The target is SigL, an extracytoplasmic function (ECF) sigma factor from Planctomycetota, one of a family of proteins that direct bacterial RNA polymerase to particular promoters. The site is mostly helical and mixes exposed aromatic rings with positively charged side chains and a stretch of accessible loop backbone.

Target sequence: MTSTEFIQLLTSSQCRIYAYILSLTFDPDQAEDVLQQTNALLWEKADQFQPDTNFIAWSFRIAYFQVLAHRKTLQRERLIFDDEALQRIAETSKDCDDTFEARQRLLRECLEKLTDRHREFIRRRYQLGATLEKIALDTGTSVNAVKQLLFRARNALYRCVHALPDSEAAI

The starting design is a helical minibinder of 79 residues: SMKDVLLGEIDQMIMMADIYLASGILDEEGKKEFRSLRKMLIEAKKKIEKLDAEEDAQKIDDIFNEVMDEYNRLRGKHL

Backbone model:
């Protein structure tokens, strides 16, 4: 594969790679940092890409490990992906469109509009990957309270992103 | 809908489980547990698909939290 062909694949995939990283970090600023790190590594490893295989699946594999590296998690190991797993990975990707940057800005704004408590629980659940029990323990609350708070936080974020009325005030 | 959002998140967890299973970073216990998790995620997806997004919103959330808890627990244990 020529460098020009690789650049075209990488460029056309940027929105999907970013959306994937954002789904793992739940933080647009961190997602941008990880995307830049992922792009650098994809370039470095371009000669390892097999042109008859799924570029998106290969990119997501590398992006995942850059998320781990960004969080200072413990392991970078060689990965052996079989074709079935790579194809499943490709099938779960989401397309991005011309509104990609606007949606990222909106998500950042909506995260900032959450209460400090909603935002912290979203961070623990999604960015830190904590169980409900772990969150309850670390924040001195009950598991049921964590469930209810996350339910409200997810709905508040959803309504903000979709410009819907806040119906929680009715309760 | 929030149902569609949560179904998409389950799809992401399935994909990540497949990455871990293919990656060579898991020992035999980890492979066994992530295969079990993958089955659990698929079943949760099937259950949620049958539910109404508005009438069953709390039940959908409960099913999602159960599988996300296990997903997060196994990541913390093996990764």
């Amino acid at each position: 594969m020529t460098s020009t062909e690789f650049i075209q694949l990488l460029t056309s995939s940027q929105c999907r790679i970013y959306a994937y990283i954002l789904s793992l970090t739940f933080d647009p600023d961190q997602a941008e940092d990880v995307l830049q790190q992922t792009n650098a590594l994809l370039w470095e490893k371009a000669d390892q890409f097999q042109p008859d295989t799924n570029f998106i699946a290969w990119s997501f594999r590398i992006a995942y490990f850059q998320v781990l590296a960004h969080r200072k998690t413990l392991q970078r190991e060689r990965l052996i992906f079989d074709d079935e797993a790579l194809q499943r990975i490709a099938e779960t990707s989401k397309d991005c469109d011309d509104t990609f940057e606007a949606r990222q800005r909106l998500l950042r704004e909506c995260l900032e509009k959450l209460t400090d408590r909603h935002r912290e629980f979203i961070r623990r659940r999604y960015q830190l990957g904590a169980t409900l029990e772990k969150i309850a323990l670390d924040t001195g609350t009950s598991v049921n309270a964590v469930k209810q708070l996350l339910f409200r936080a997810r709905n508040a974020l959803y309504r903000c992103v979709h410009a819907l009325p806040d119906s929680e005030a009715a309760i | 809908s929030m149902k569609d959002v949560l179904l998409g998140e389950i799809d992401q967890m399935i994909m990540m489980a497949d990455i871990y299973l293919a990656s060579g970073i898991l020992d035999e216990e980890g492979k066994k547990e992530f295969r079990s998790l993958r089955k659990m995620l698929i079943e949760a997806k099937k259950k949620i698909e049958k539910l109404d997004a508005e009438e069953d919103a709390q039940k959908i959330d409960d099913i999602f939290n159960e599988v996300m808890d296990e997903y997060n627990r196994l990541r913390g244990k093996h990764l």

Binder helix 1 supplies mainly nonpolar contacts, with M2 and V5 against target Y158, and M15 and M16 against target Y20. Helix 3 is more polar, with binder D61, D62 and D69 forming salt bridges to target R154, K147 and R125, respectively. Each candidate is made from, and compared with, the best design so far, called the template. All structures and binding effects here are computed estimates that only experiments could confirm.

The first candidate carries A17V, D61Q and N65D. Binder A17 has no persistent contact with the target, while D61 rests on target F151 in addition to pairing with R154. Binder N65, also on helix 3, hydrogen-bonds to target R125 and R154 and touches L132.

This candidate ranks better and becomes the template. In a shifted pose, D65 forms salt bridges with both arginines, Q61 hydrogen-bonds to target R154 and N155, and V17 still has no lasting contact. Helix 1 also picks up target Q14, N39 and W43. A carboxylate between two arginines is a plausible source of the gain, although the mutations cannot be credited separately.

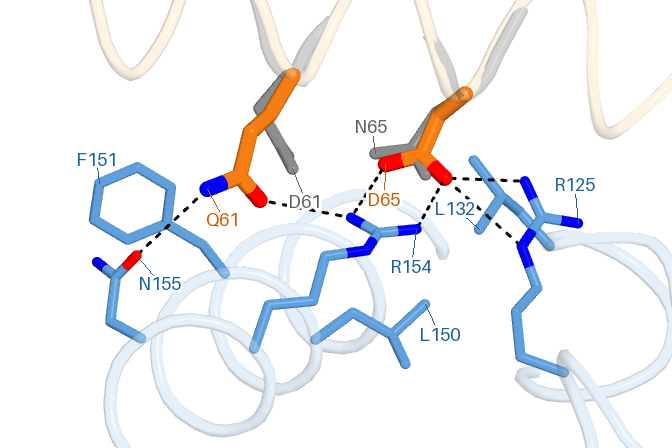
N65D and D61Q near target R125, R154 and N155, with the old binder laid onto the new pose, old side chains in gray, new ones in orange and target residues in blue. These views use one predicted model apiece and draw its polar contacts as dashes; a bond that most other predictions lack is treated as absent in the text.

The next candidate combines Q12V and Q61V. Binder Q12 only grazes target C15, whereas Q61 lies on target F151 and bonds to R154 and N155. The pair is computed to be strongly unfavorable, and no reliable pose emerges. Valine lacks side-chain hydrogen bonds and is a poor helix former, which could matter at either position.

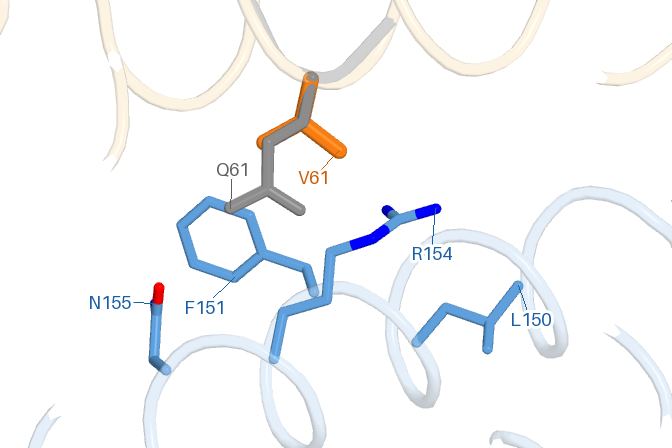
Q61V laid onto the template's pose, beside target F151, R154 and N155.

M2F, L6E and D69N come together. Binder M2 lies against target R154 and Y158, and L6 brushes that arginine. Binder D69 pairs with target R125, contacts T131 and L132, and hydrogen-bonds to the L132 backbone. Predicted binding is greatly reduced, and the binder cannot be placed with confidence. Neutralizing D69 may cost its salt bridge, but the helix 1 mutations could also be responsible.

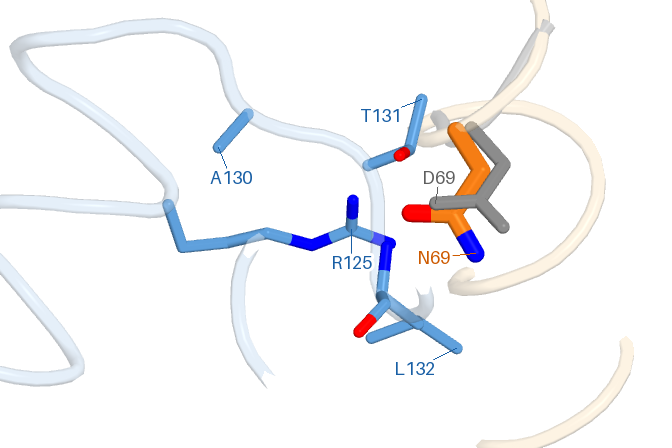
D69N overlaid on the template's pose, with target R125, T131 and L132.

Another candidate pairs S1I with D65Q. The backbone of binder S1 hydrogen-bonds to target Y158, and D65 bridges target R125 and R154. It ranks far worse, with no dependable model of the complex. Glutamine is neutral and longer than aspartate, so it may fit poorly between the arginines, though a contribution from S1I cannot be excluded.

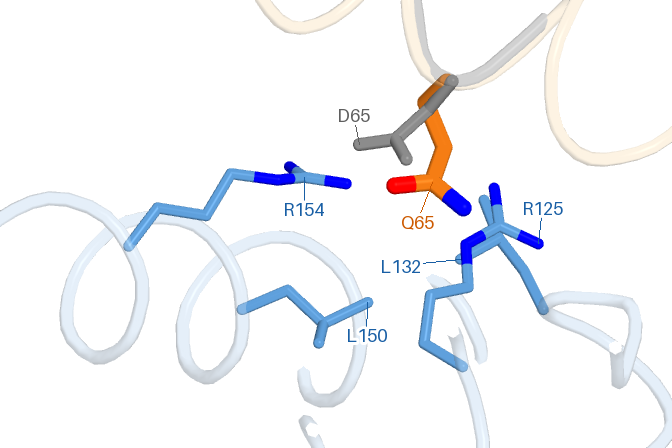
D65Q placed on the template's pose, near target R125, L132 and R154.

E9L and D62N each remove a negative charge. Binder E9, on helix 1, leans on target Y126 and hydrogen-bonds to it, while D62 now has only marginal contact with target K147. This candidate is predicted to bind much more weakly, and its pose is uncertain. Leucine cannot bond to a tyrosine hydroxyl, which is one possible explanation for the combined result.

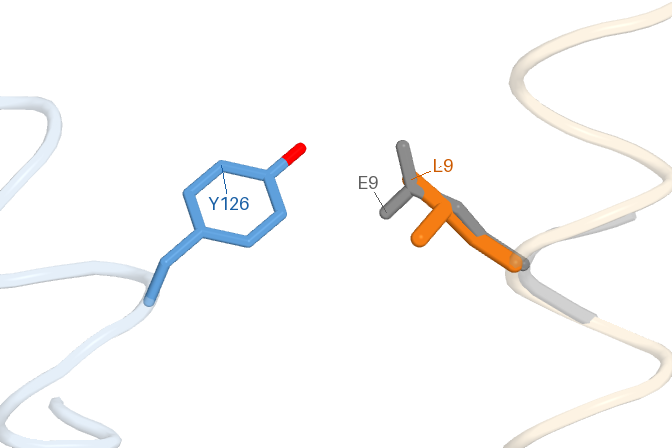
E9L laid onto the template's pose, next to target Y126.

M2R alone replaces the methionine that rests on target R154 and Y158. The mutation is expected to reduce affinity sharply, and it yields no trustworthy pose. A likely reason is that it trades a flexible nonpolar contact for a positive charge beside a target arginine.

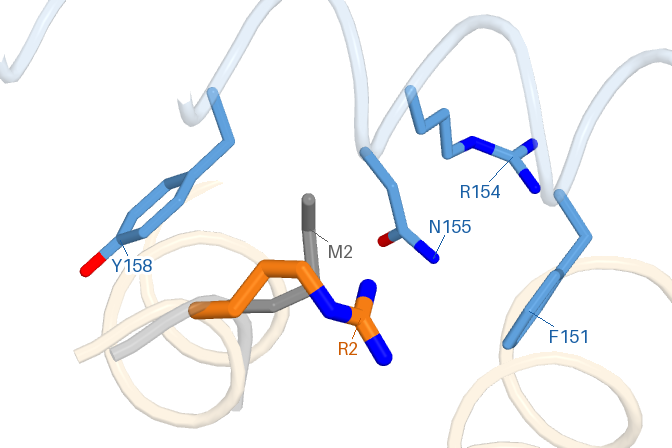
M2R overlaid on the template's pose, with target F151, R154, N155 and Y158.

The next candidate contains M2Q, S23N and A57F. Binder M2 contacts target R154 and Y158 as before, S23 touches target W43 and makes a backbone hydrogen bond with it, and A57 sits against target F151. The set is computed to be highly unfavorable, leaving the binding geometry unresolved. Added polarity at position 2 or crowding at position 57 could explain this, but the effects are entangled with that of S23N.

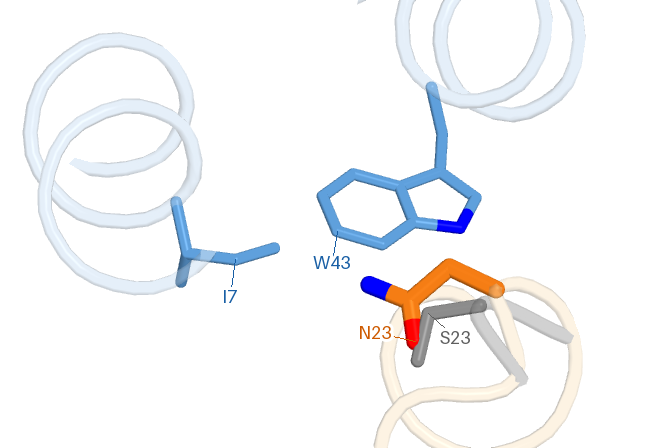
S23N placed on the template's pose, near target I7 and W43.

Q58M alters a helix 3 glutamine that hydrogen-bonds to target Q148 and touches F151. Predicted binding is improved, and M58 is carried forward. The methionine lies against target K147 and F151, suggesting that the lysine's hydrocarbon stem and the aromatic ring suit a nonpolar partner. The pose also shifts, which may contribute: helix 1 leaves target Q14, N39 and W43, while binder M16 gains target L24 and binder I19 gains target Y20 and I89.

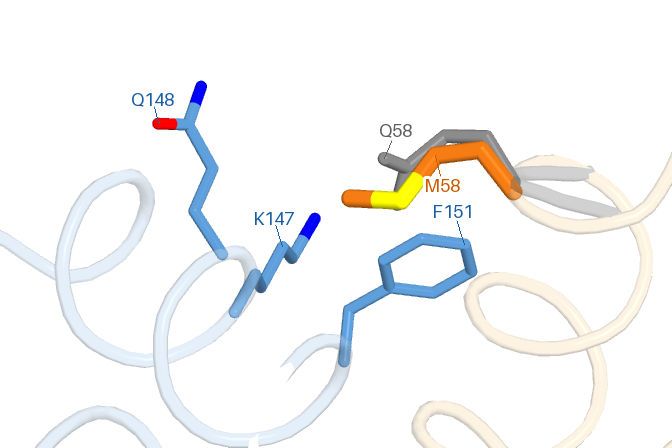
Q58M with target K147, Q148 and F151, the old binder laid onto the new pose.

On this template, E9V replaces the glutamate that contacts and hydrogen-bonds to target Y126. The candidate ranks far worse. V9 keeps no stable contact, the binder moves, and its I19 parts from target Y20. Valine is probably too short to reach the tyrosine, and it has no polar group to offer.

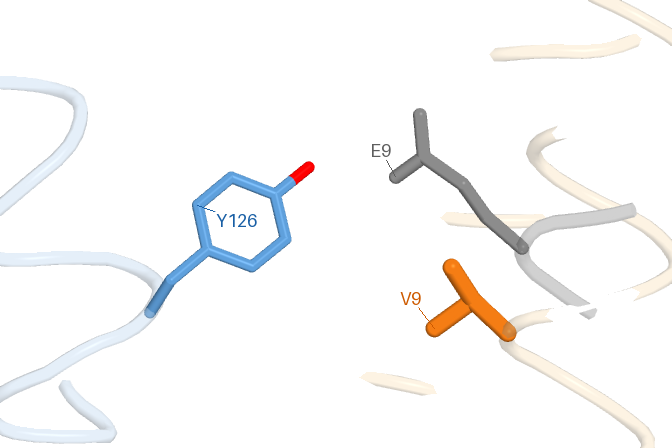
E9V beside target Y126.

E9Q and I19V are then tried together. Binder E9 engages target Y126, and I19, farther along helix 1, lies against target Y20 and I89. This candidate is predicted to bind more tightly and becomes the template. Q9 preserves both the packing and the hydrogen bond, implying that neither requires a charge. V19 retains target I89 and exchanges Y20 for Y64. Either mutation, or both, may account for the improvement.

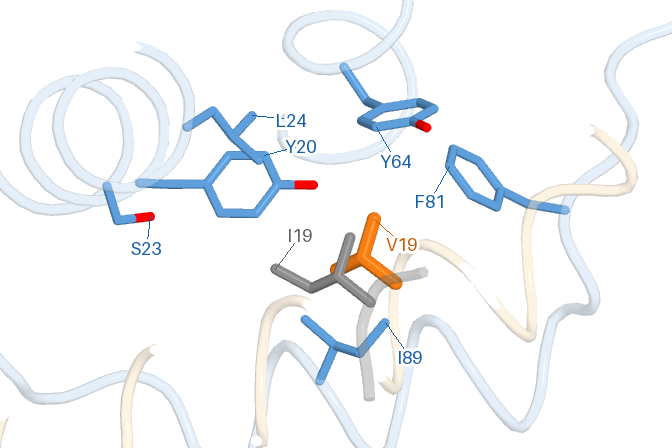
I19V among target Y20, L24, Y64 and I89.

R73E reverses the charge of a helix 3 residue that scarcely reaches target T131. Predicted binding is essentially unchanged, so the template keeps R73. E73 does settle against the threonine, but this peripheral contact appears to add little.

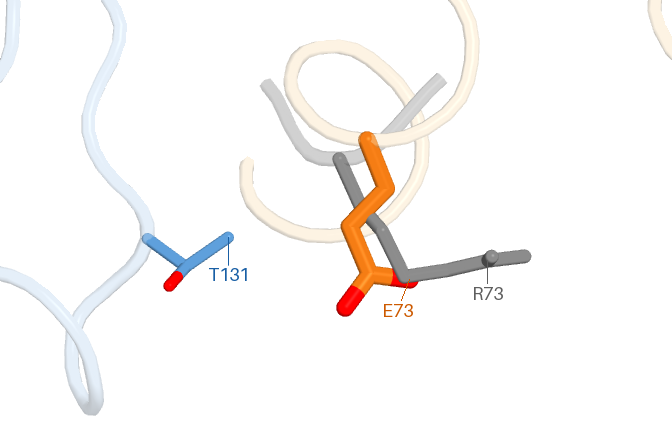
R73E next to target T131.

The next candidate joins M58E and D69Y. Binder M58 covers target K147 and F151, and D69 links target R125 with the L132 backbone. Together the mutations are expected to reduce affinity severely, and no convincing pose is found. Glutamate would bring a charge against an aromatic ring, while tyrosine would replace a compact salt-bridge partner with a bulky neutral group. Either could be costly.

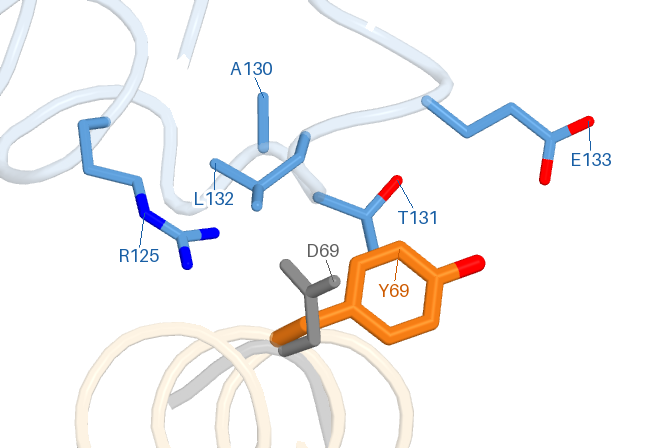
D69Y laid onto the template's pose, with target R125, T131 and L132.

Q61S shortens a side chain that now lies against target F151 and R154 and hydrogen-bonds to R154 and the backbone of K147 and F151. The candidate ranks about the same and is not adopted. In a shifted pose, S61 keeps only the contact with target F151, so the glutamine's hydrogen bonds seem to bring little net benefit.

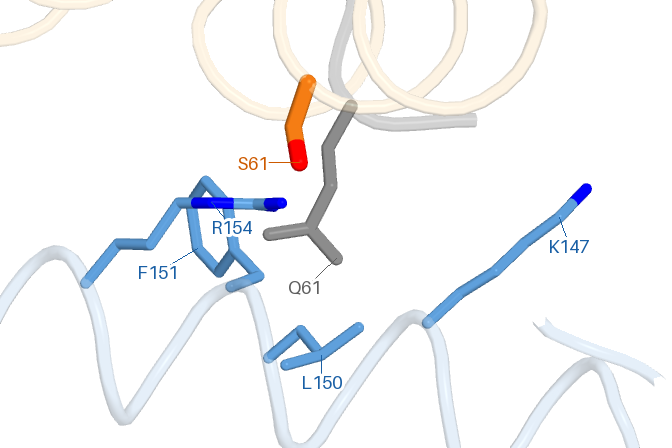
Q61S near target K147, F151 and R154.

Y20F is then combined with Q61N. Binder Y20 rests on target Y64, and Q61 has the contacts just described. The pair is computed to be roughly neutral, and the template stands. F20 still meets target Y64, and N61 touches target F151 and bonds to R154. As the pose shifts, binder M16 gains target Y64 and N72 gains target A130. The hydroxyl of binder Y20 appears dispensable in this combination.

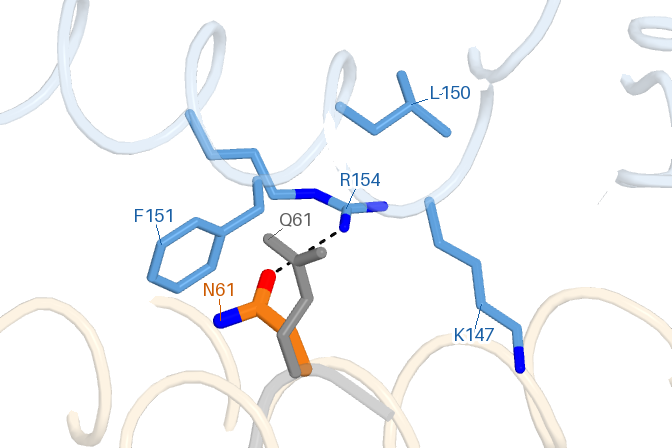
Q61N beside target K147, F151 and R154.

Q9S and D18E both fall on helix 1. Binder Q9 packs and hydrogen-bonds with target Y126, whereas D18 only skims target R88 and I89. Predicted binding is reduced. E18 gains a salt bridge to target R88, but S9 loses its hold on the tyrosine. Taken with E9V, this suggests that position 9 needs reach, and that the new ion pair does not compensate.

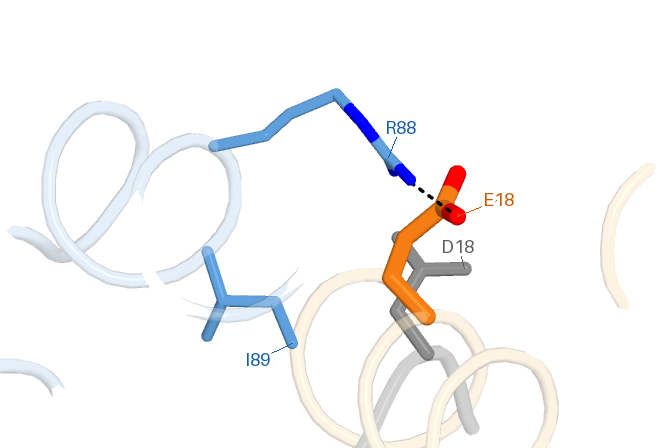
D18E with target R88 and I89.

Another candidate introduces A22V, S23W and N72Y. Binder A22 lightly touches target I80, F81, D82 and A85, and S23 now sits against target Y64. Binder N72 hydrogen-bonds to the target's loop backbone at G129 and A130. The candidate is predicted to bind far more weakly and has no reliable pose. All three side chains grow, so crowding is plausible, as is loss of the bonds to the loop.

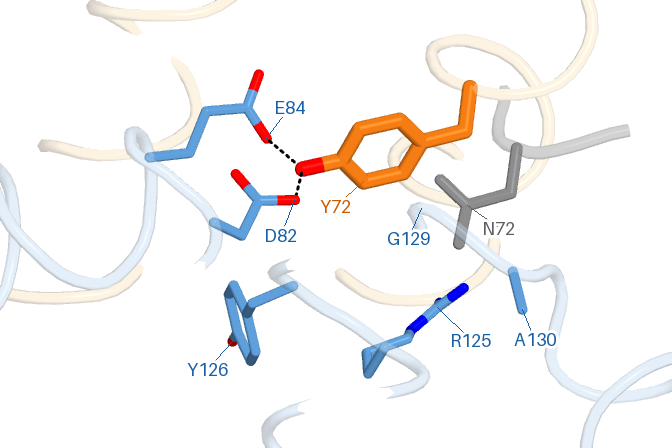
N72Y near target R125, Y126, G129 and A130.

D65K replaces the aspartate that bridges target R125 and R154 and touches L132. The mutation is computed to be strongly unfavorable, and the complex can no longer be modelled with confidence. Lysine would put a long, positive side chain between two arginines, where repulsion and poor fit are both likely.

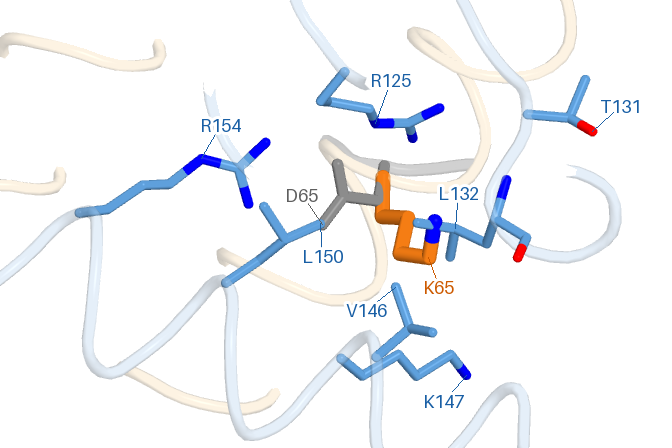
D65K overlaid on the template's pose, with target R125, L132, K147 and R154.

The best design is therefore the template carrying E9Q, A17V, I19V, Q58M, D61Q and N65D. It ranks far better than the starting design, and its interface is predicted with confidence.

Final sequence: SMKDVLLGQIDQMIMMVDVYLASGILDEEGKKEFRSLRKMLIEAKKKIEKLDAEEDAMKIQDIFDEVMDEYNRLRGKHL

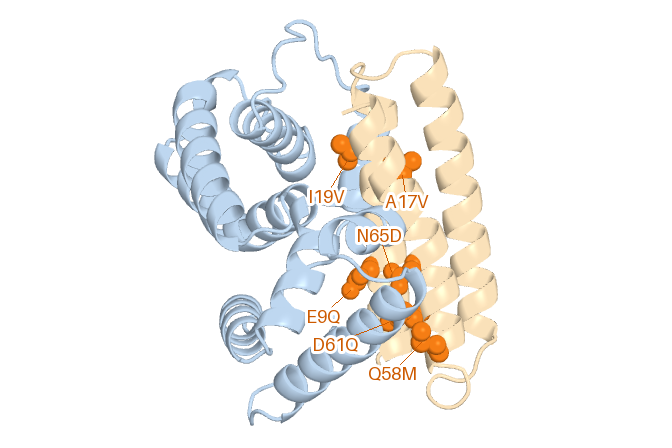
The final complex, with the target in pale blue, the binder in pale orange and the side chains that differ from the start as orange spheres.

For this target, the predictions favor a helix 3 that presents short acidic side chains to the basic patch: binder D65 between target R125 and R154, and binder D69 between target R125 and the L132 backbone. Nearby, they favor methionine at binder position 58 against target K147 and F151. Binder M68 covers target R125 and Y126, and N72 bonds to the adjoining target loop, although the individual importance of positions 68, 69 and 72 is untested.

On helix 1, the predictions favor methionine at position 2 against target R154 and Y158, and a long hydrogen-bonding side chain, glutamine or glutamate, at position 9 against target Y126. Binder M15, M16, V19 and Y20 provide nonpolar cover for target Y20, L24, Y64 and I89. Binder positions 61 and 73 tolerate some variation, and phenylalanine appears acceptable at 20. The clearest things to avoid are a positive charge at binder position 2 or 65 and a short side chain at 9. Evidence from combined mutations also cautions against removing the charge at 69 or adding bulk at 22, 23 and 72.